The target was Ribonuclease VapC from Micrococcales.

Target sequence: MTTDPLYLLDANALIALANAGHVHHHAAHRWFAHATRWATTPMTETAFLRLQSNPLVTGRQISPAAAREALGAMRGLPGHTWIPDGTSLAEPMIRCDALVGHRQVTDFHLVNLAATAGAVLATFDSGIRAALLAPDRELVSLIPV

Starting minibinder sequence: SRLLKELKKAAKKGDKFNPKQRAAYKMALKYAKRLEDNDDGDDDSVDEDEYVLQFFLYILKPD

Predicted complex (target, then binder):
Amino acid sequence: MTTDPLYLLDANALIALANAGHVHHHAAHRWFAHATRWATTPMTETAFLRLQSNPLVTGRQISPAAAREALGAMRGLPGHTWIPDGTSLAEPMIRCDALVGHRQVTDFHLVNLAATAGAVLATFDSGIRAALLAPDRELVSLIPV
Amino acid sequence: SRLLKELKKAAKKGDKFNPKQRAAYKMALKYAKRLEDNDDGDDDSVDEDEYVLQFFLYILKPD
């Protein structure tokens, strides 16, 4: 028997959950209702705070203090796990032969972090999964839209 | 206010809440109480509580 996956959410998934104007807002909530075990990490929480407080992203004036309060409240929901980040792509668990573009580096980092933590990266971005070599594609779960 | 009315409406489905929704509801009640108790001396505090309450309401409304 398998246990439920531990889903590491990327920053865009976190923003979709918190921002009604996000194109994937409703899809994120449908998916999140069934995500029994989920996780955040320093990189994606920091990105969430920066982007959620940007009115060009949210369409609202949301203070960093309000974003911090919401993040703390989200972390208090059942099933949340904090994943610290002591990883490096200099010593990866995933195959990085396919890492050829500078714009892929953050994505590969998050997939590698998920692999080391026994998690899967949850994302809307099919390009992340498509960029990985086949043995590593199971480390990415696409959130259905 | 509107958010408090939405919370009361969501509470009618409380026996069908999954564990995440039950936690979200308890937090929503906390922030709703903070909104009701807030005097007009600090509008920034009210904006934060409304934002957090709205987030938890999204969890309670599967649509």

Every structure and every verdict on binding below came from computational prediction, and none was measured.

The first mutant, A23->M, scored about level with the starting design. The start had no reliable placement on the target, whereas in the mutant the longer, flexible methionine in the binder's second helix rested against P78, in a target loop. That nonpolar contact brought no clear advantage, so the starting sequence remained the working design.

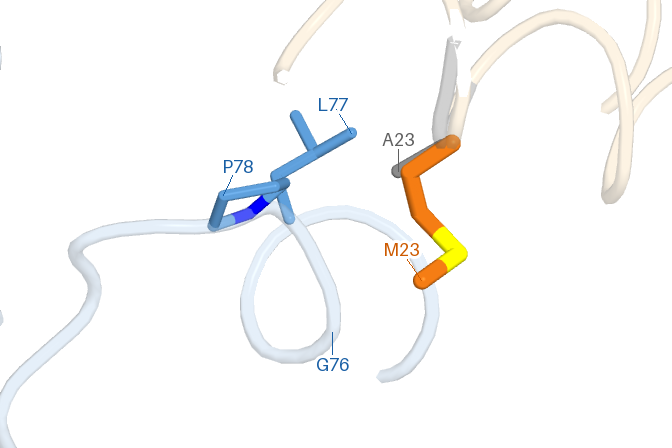
The A23->M edit near target G76, L77 and P78, with the old side chain in gray, the new one in orange and the target's residues in blue. Here and below, any dashes link polar atoms that lie close in one sampled model; the description keeps to bonds found in a majority of the models.

R34->Y, also in the second helix, was predicted to weaken binding. It exchanged a flexible, positively charged side chain for a neutral aromatic one. Neither version settled convincingly on the target, so the decline could not be traced to a contact, and the binder kept R34.

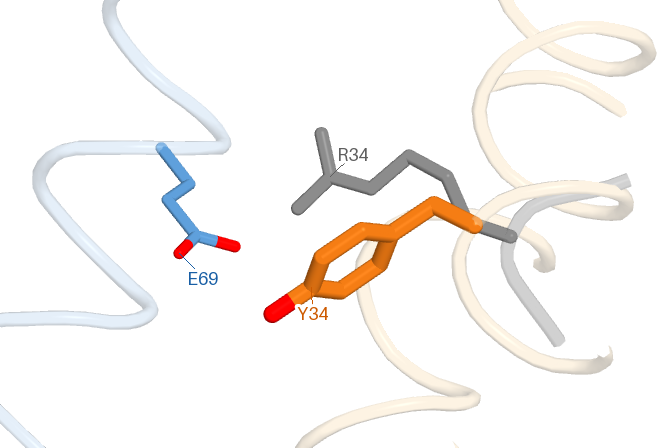
Binder edit R34->Y, drawn with target E69.

In the binder's third helix, I59->Q proved inferior by the score. Glutamine put a polar amide where a branched hydrocarbon had been, which is generally costly if the side chain has to be buried. With the docking uncertain before and after, that explanation remained a guess.

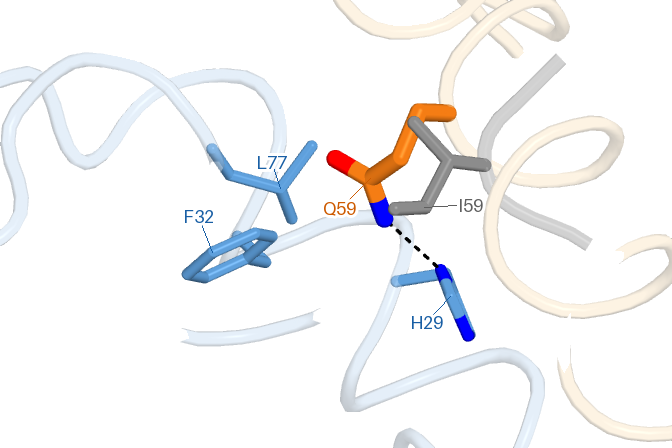
The I59->Q edit beside target H29, F32 and L77.

Predicted binding also fell with V52->N in the same helix. Asparagine is more polar than valine and is a poor helix former, so either packing or the binder's own fold might have suffered. There was no dependable model of the complex to tell these apart, and V52 stayed.

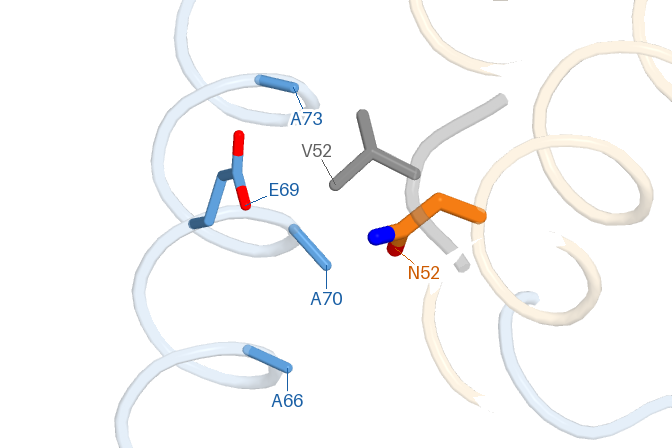
Binder position 52 in the V52->N mutant, with target A66, E69, A70 and A73.

The mutant carrying Y51->D was inferior to the working design by the score. A large aromatic side chain in the third helix gave way to a short, negatively charged one, removing much of the surface available for packing. Neither residue could be assigned trustworthy partners on the target.

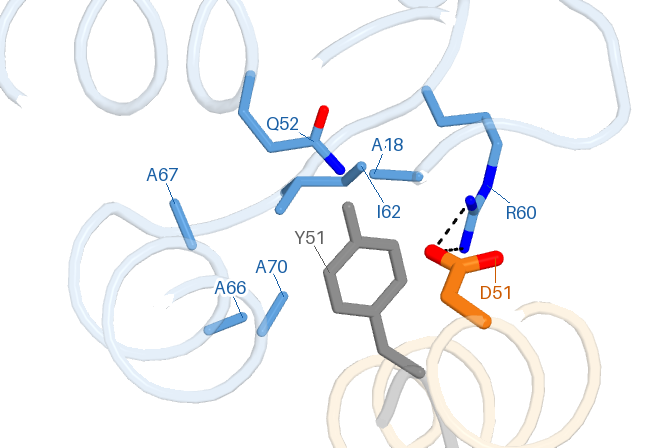
The Y51->D edit among target residues including Q52, R60, I62 and A66.

F55->Y was expected to weaken binding, although it added only a hydroxyl to a ring in the third helix. A buried hydroxyl needs both room and a hydrogen-bond partner. The mutant's placement was as uncertain as the start's, leaving it open whether either was lacking, and the edit was dropped.

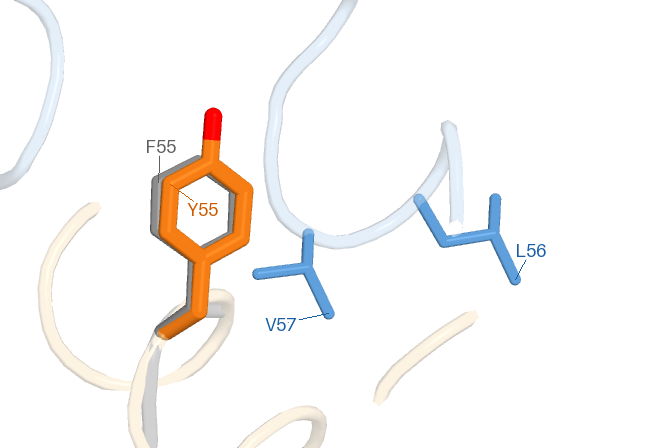
The F55->Y edit near target L56 and V57, with the old binder laid onto the new pose.

Back in the second helix, K20->I came out inferior by the score. Isoleucine offered a branched nonpolar surface but had neither the reach of lysine nor its charged amino group. No credible binding arrangement emerged to show which difference mattered.

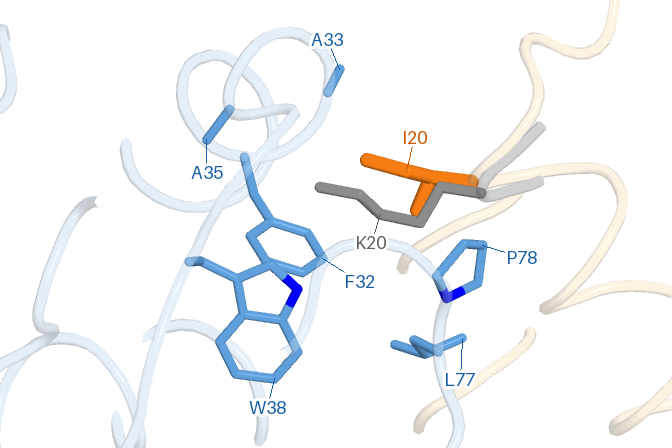
Binder edit K20->I, shown with target residues including F32, A35, W38 and P78.

For A23->N, the prediction was weaker binding. Unlike methionine at this position, asparagine left the binder without a well-defined place on the target. Its polarity or its lower preference for helices may have been responsible, though there were no reliable contacts to confirm it. Alanine was retained.

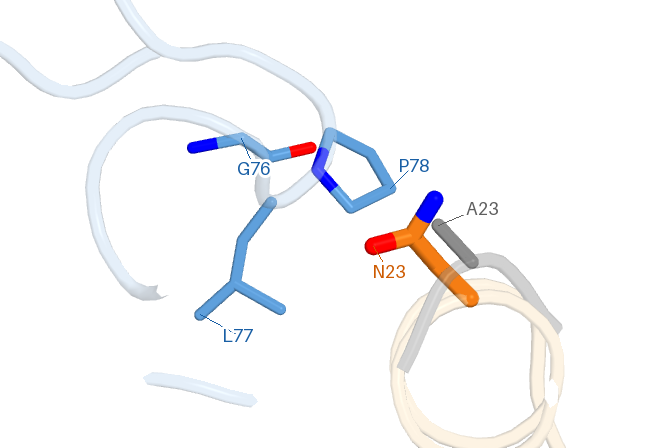
The A23->N edit next to target G76, L77 and P78.

The score placed Y51->M below the working design. Methionine preserved nonpolar character, which aspartate had not, yet both replacements lost ground. This hinted that the binder benefited from tyrosine's ring or hydroxyl in particular, but the complex was again too uncertain to show how.

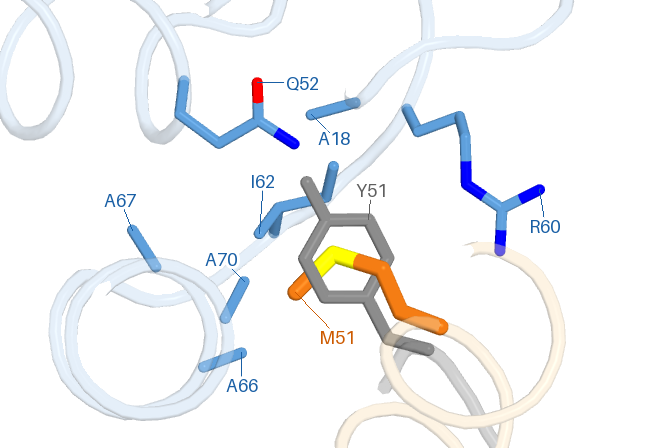
Binder edit Y51->M, with target residues including A18, Q52, I62 and A70.

Shortening a binder lysine with K20->A was predicted to weaken binding. Alanine suits helices well, so poor helix formation was an unlikely cause. Both alanine and isoleucine lacked a long, charged side chain, a plausible common explanation that the unresolved docking could not test. The working design was still the starting sequence.

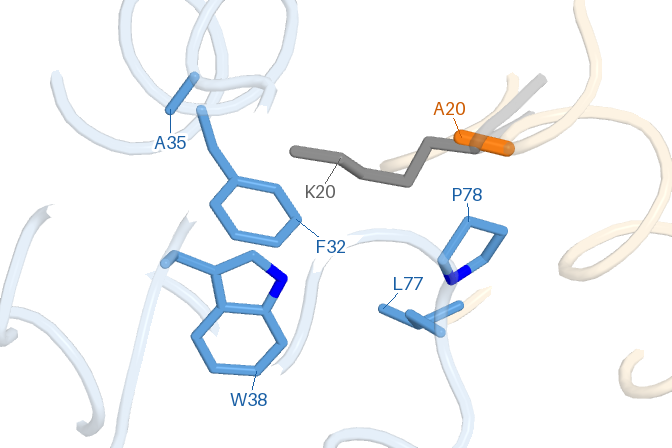
The K20->A edit alongside target F32, A35, W38, L77 and P78.

E48->R, a charge reversal in the third helix, was superior by the score. Where the starting binder had lacked a convincing position, this mutant docked with R48 lying against A66 and E69 of a target helix and forming a salt bridge to E69. A glutamate facing that acidic residue would be expected to repel it, whereas arginine supplied the opposite charge and a long stem for packing. This probably helped to fix the binder's orientation, and the mutant became the working design.

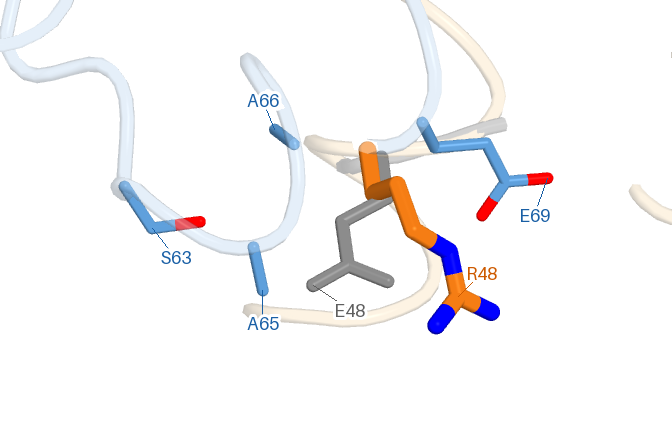
Binder edit E48->R, drawn with target S63, A65, A66 and E69.

On that background, Q54->E left predicted binding essentially unchanged. Q54, in the binder's third helix, had made no consistent contact with the target, while the glutamate formed a salt bridge with R60 in a target loop. Exposed ion pairs often repay little more than the cost of displacing water and restraining the side chains, which may explain why this one made no difference. The edit was not carried forward.

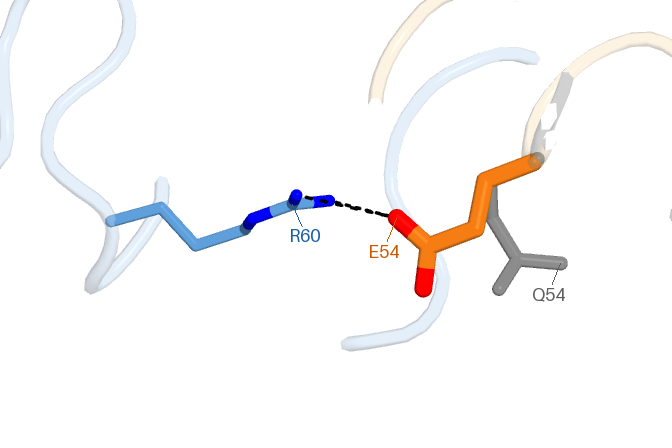
The Q54->E edit and target R60.

F55->A was predicted to weaken binding greatly. In the working design, the binder's phenylalanine had nestled against target L17, M74 and L77, all hydrophobic. With the ring cut back to a methyl group, the binder no longer had a reliable placement at all. Together with the earlier decline for tyrosine, this suggested that the site needed a large side chain with no polar tip, and F55 was kept.

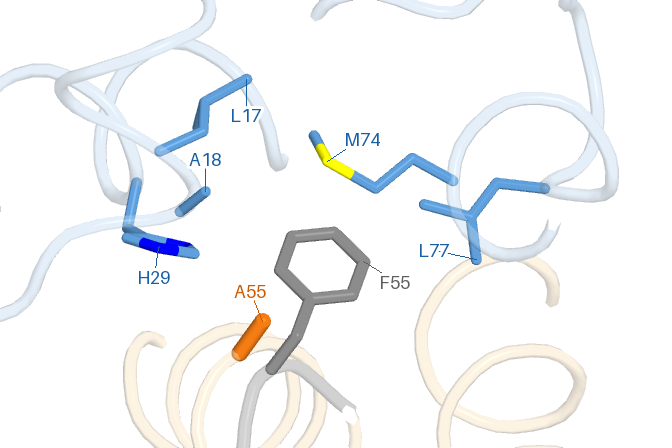
Binder edit F55->A amid target L17, A18, H29, M74 and L77.

At the neighboring position, F56->I was superior to the working design by the score. The phenylalanine had packed against target A73, which the smaller isoleucine only grazed, so local contact did not explain the gain. Elsewhere, M27 in the binder's second helix came to rest on target A73, G76 and L77. Binder K20 lost its contact with target L77, binder F55 lost target L17, and the salt bridge from binder R48 to target E69 disappeared. Removing the bulky ring may have let the helices settle more favorably despite those losses. The working design became E48->R/F56->I.

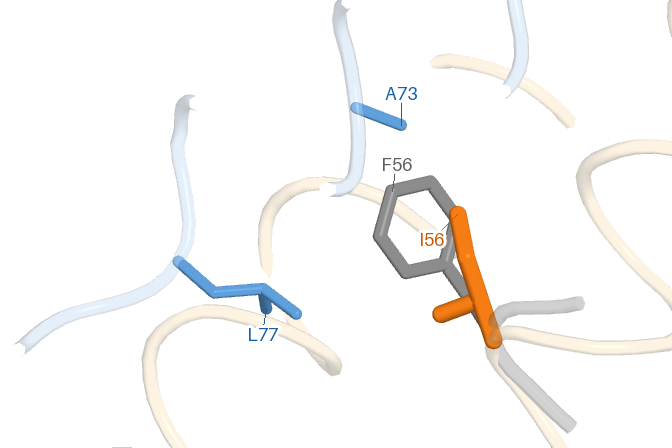
The F56->I edit beside target A73 and L77.

A11->K made no appreciable difference to the score. Neither alanine nor lysine at this position in the binder's first helix touched the target in any lasting way. The added positive charge apparently had no partner to act on, and the working design stayed as it was.

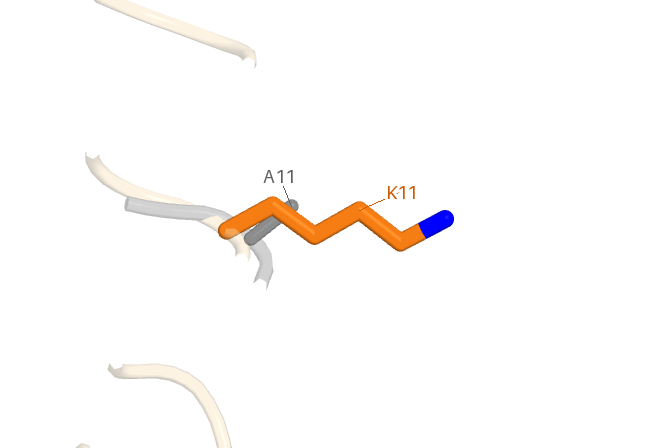
Binder edit A11->K, with no target residue close enough to be drawn.

With I59->F, binding was predicted to strengthen by a large margin. The binder's isoleucine had reached only target L77, but phenylalanine retained that contact and extended to L17, H29, F32 and M74. Its broad ring appeared to fill a largely hydrophobic pocket that isoleucine had only begun to occupy, a reading consistent with the earlier decline for polar glutamine.

The rest of the interface adjusted as well. Binder P19 gained contact with target P78, binder I56 settled against target A73, and binder R48 recovered its salt bridge to target E69 while no longer packing against it. Contacts from binder Y51 to target R60 and from binder V52 to target A70 were lost. The edit was carried forward, making the working design E48->R/F56->I/I59->F.

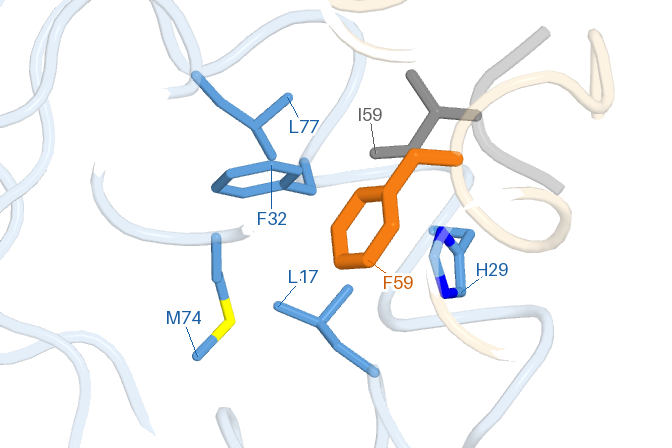
The I59->F edit surrounded by target L17, H29, F32, M74 and L77.

A23->I was neither superior nor inferior by the score. Isoleucine lay against target P78 just as alanine had, while binder P19 lost its contact with that proline. As with methionine earlier, extra nonpolar bulk seemed to be tolerated here without adding anything, so the binder retained A23.

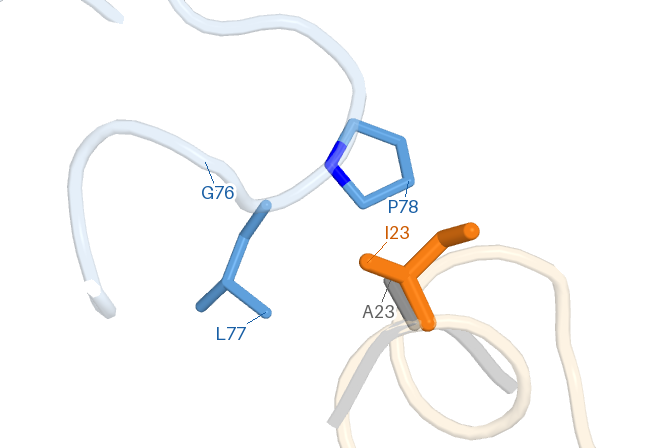
Binder edit A23->I near target G76, L77 and P78.

Removing a hydroxyl with Y58->F had little effect on predicted binding. Both rings, in the binder's third helix, packed against target A18, A20 and H25. The hydrogen bond to target H29 also survived, since it came from the binder's backbone. The hydroxyl therefore appeared dispensable, but deleting it offered no gain and Y58 remained.

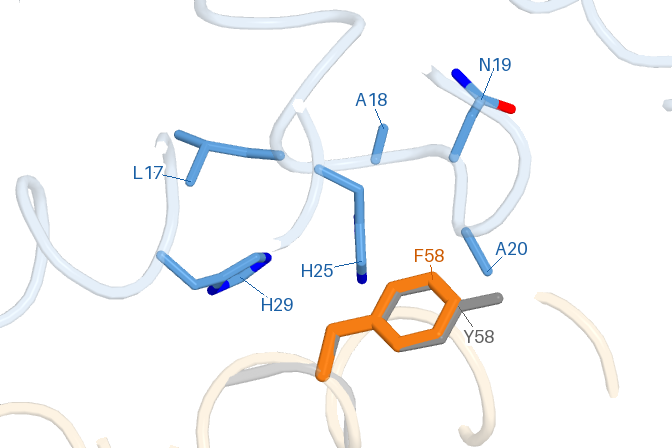
The Y58->F edit with target residues including A18, A20, H25 and H29.

K20->G was inferior to the working design by the score. The binder's lysine had donated hydrogen bonds to the backbone of target F32 and A35 and had packed against target F32 and P78. Glycine only brushed target L77 and P78, and binder P19 also lost contact with P78. Glycine can loosen a helix, but isoleucine and alanine had also fared worse in the starting background. The simplest inference covering all three was that this position needed a long side chain ending in a hydrogen-bond donor, and the lysine was kept.

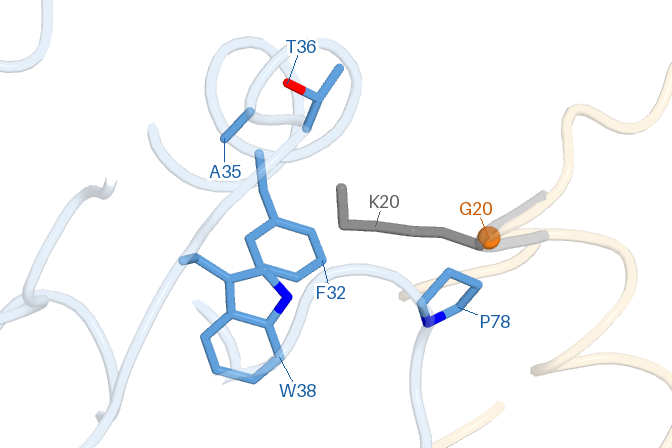
Binder edit K20->G, shown with target F32, A35, T36, W38 and P78.

The best design overall was E48->R/F56->I/I59->F. It was far superior to the start by the score, and its interface was predicted with confidence.

Final sequence: SRLLKELKKAAKKGDKFNPKQRAAYKMALKYAKRLEDNDDGDDDSVDRDEYVLQFILYFLKPD

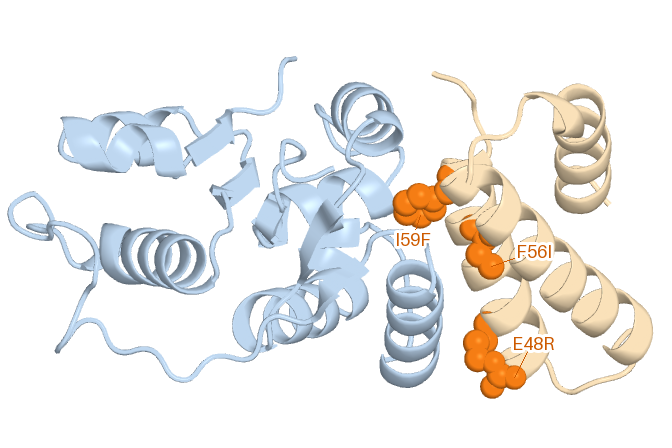
The whole final complex, with the target in pale blue, the binder in pale orange and the side chains that differ from the start as orange spheres.

Above all, the predictions favored aromatic side chains along the binder's third helix, facing the target's hydrophobic surface. In the final model, binder F59 sat among target L17, H29, F32, M74 and L77, and binder F55 lay on target A18, A70 and M74. Phenylalanine was the preferred residue among those tried at both positions. At binder position 58, either tyrosine or phenylalanine served to cover target A18, A20 and H25. Binder Y51 packed against target I62, A66 and A70 and hydrogen-bonded to target Q52. Position 56 was the exception to the taste for rings: the smaller isoleucine was favored beside target A73, possibly because it left room for binder M27 to reach target A73 and G76.

Around this core, the models favored positive charges and hydrogen-bond donors at specific sites. Target E69 formed salt bridges with binder R34 and R48 and a hydrogen bond with binder Y31. Binder D49 also lay close to E69, a possible repulsion that no mutant tested. Binder K20 reached the backbone of target F32 and A35, while binder P19 and A23 rested on target P78, with alanine sufficient at position 23.

Added bulk at binder position 23 and added charges at positions 11 and 54 brought no predicted benefit. The predictions argued against shrinking F55, replacing Y51 with aspartate or methionine, giving up the positive side chains at positions 20 and 34, or keeping an acid at position 48. They also disfavored the polar replacements tried at binder positions 23, 52, 55 and 59, although those were judged before the binder had a reliable placement on the target.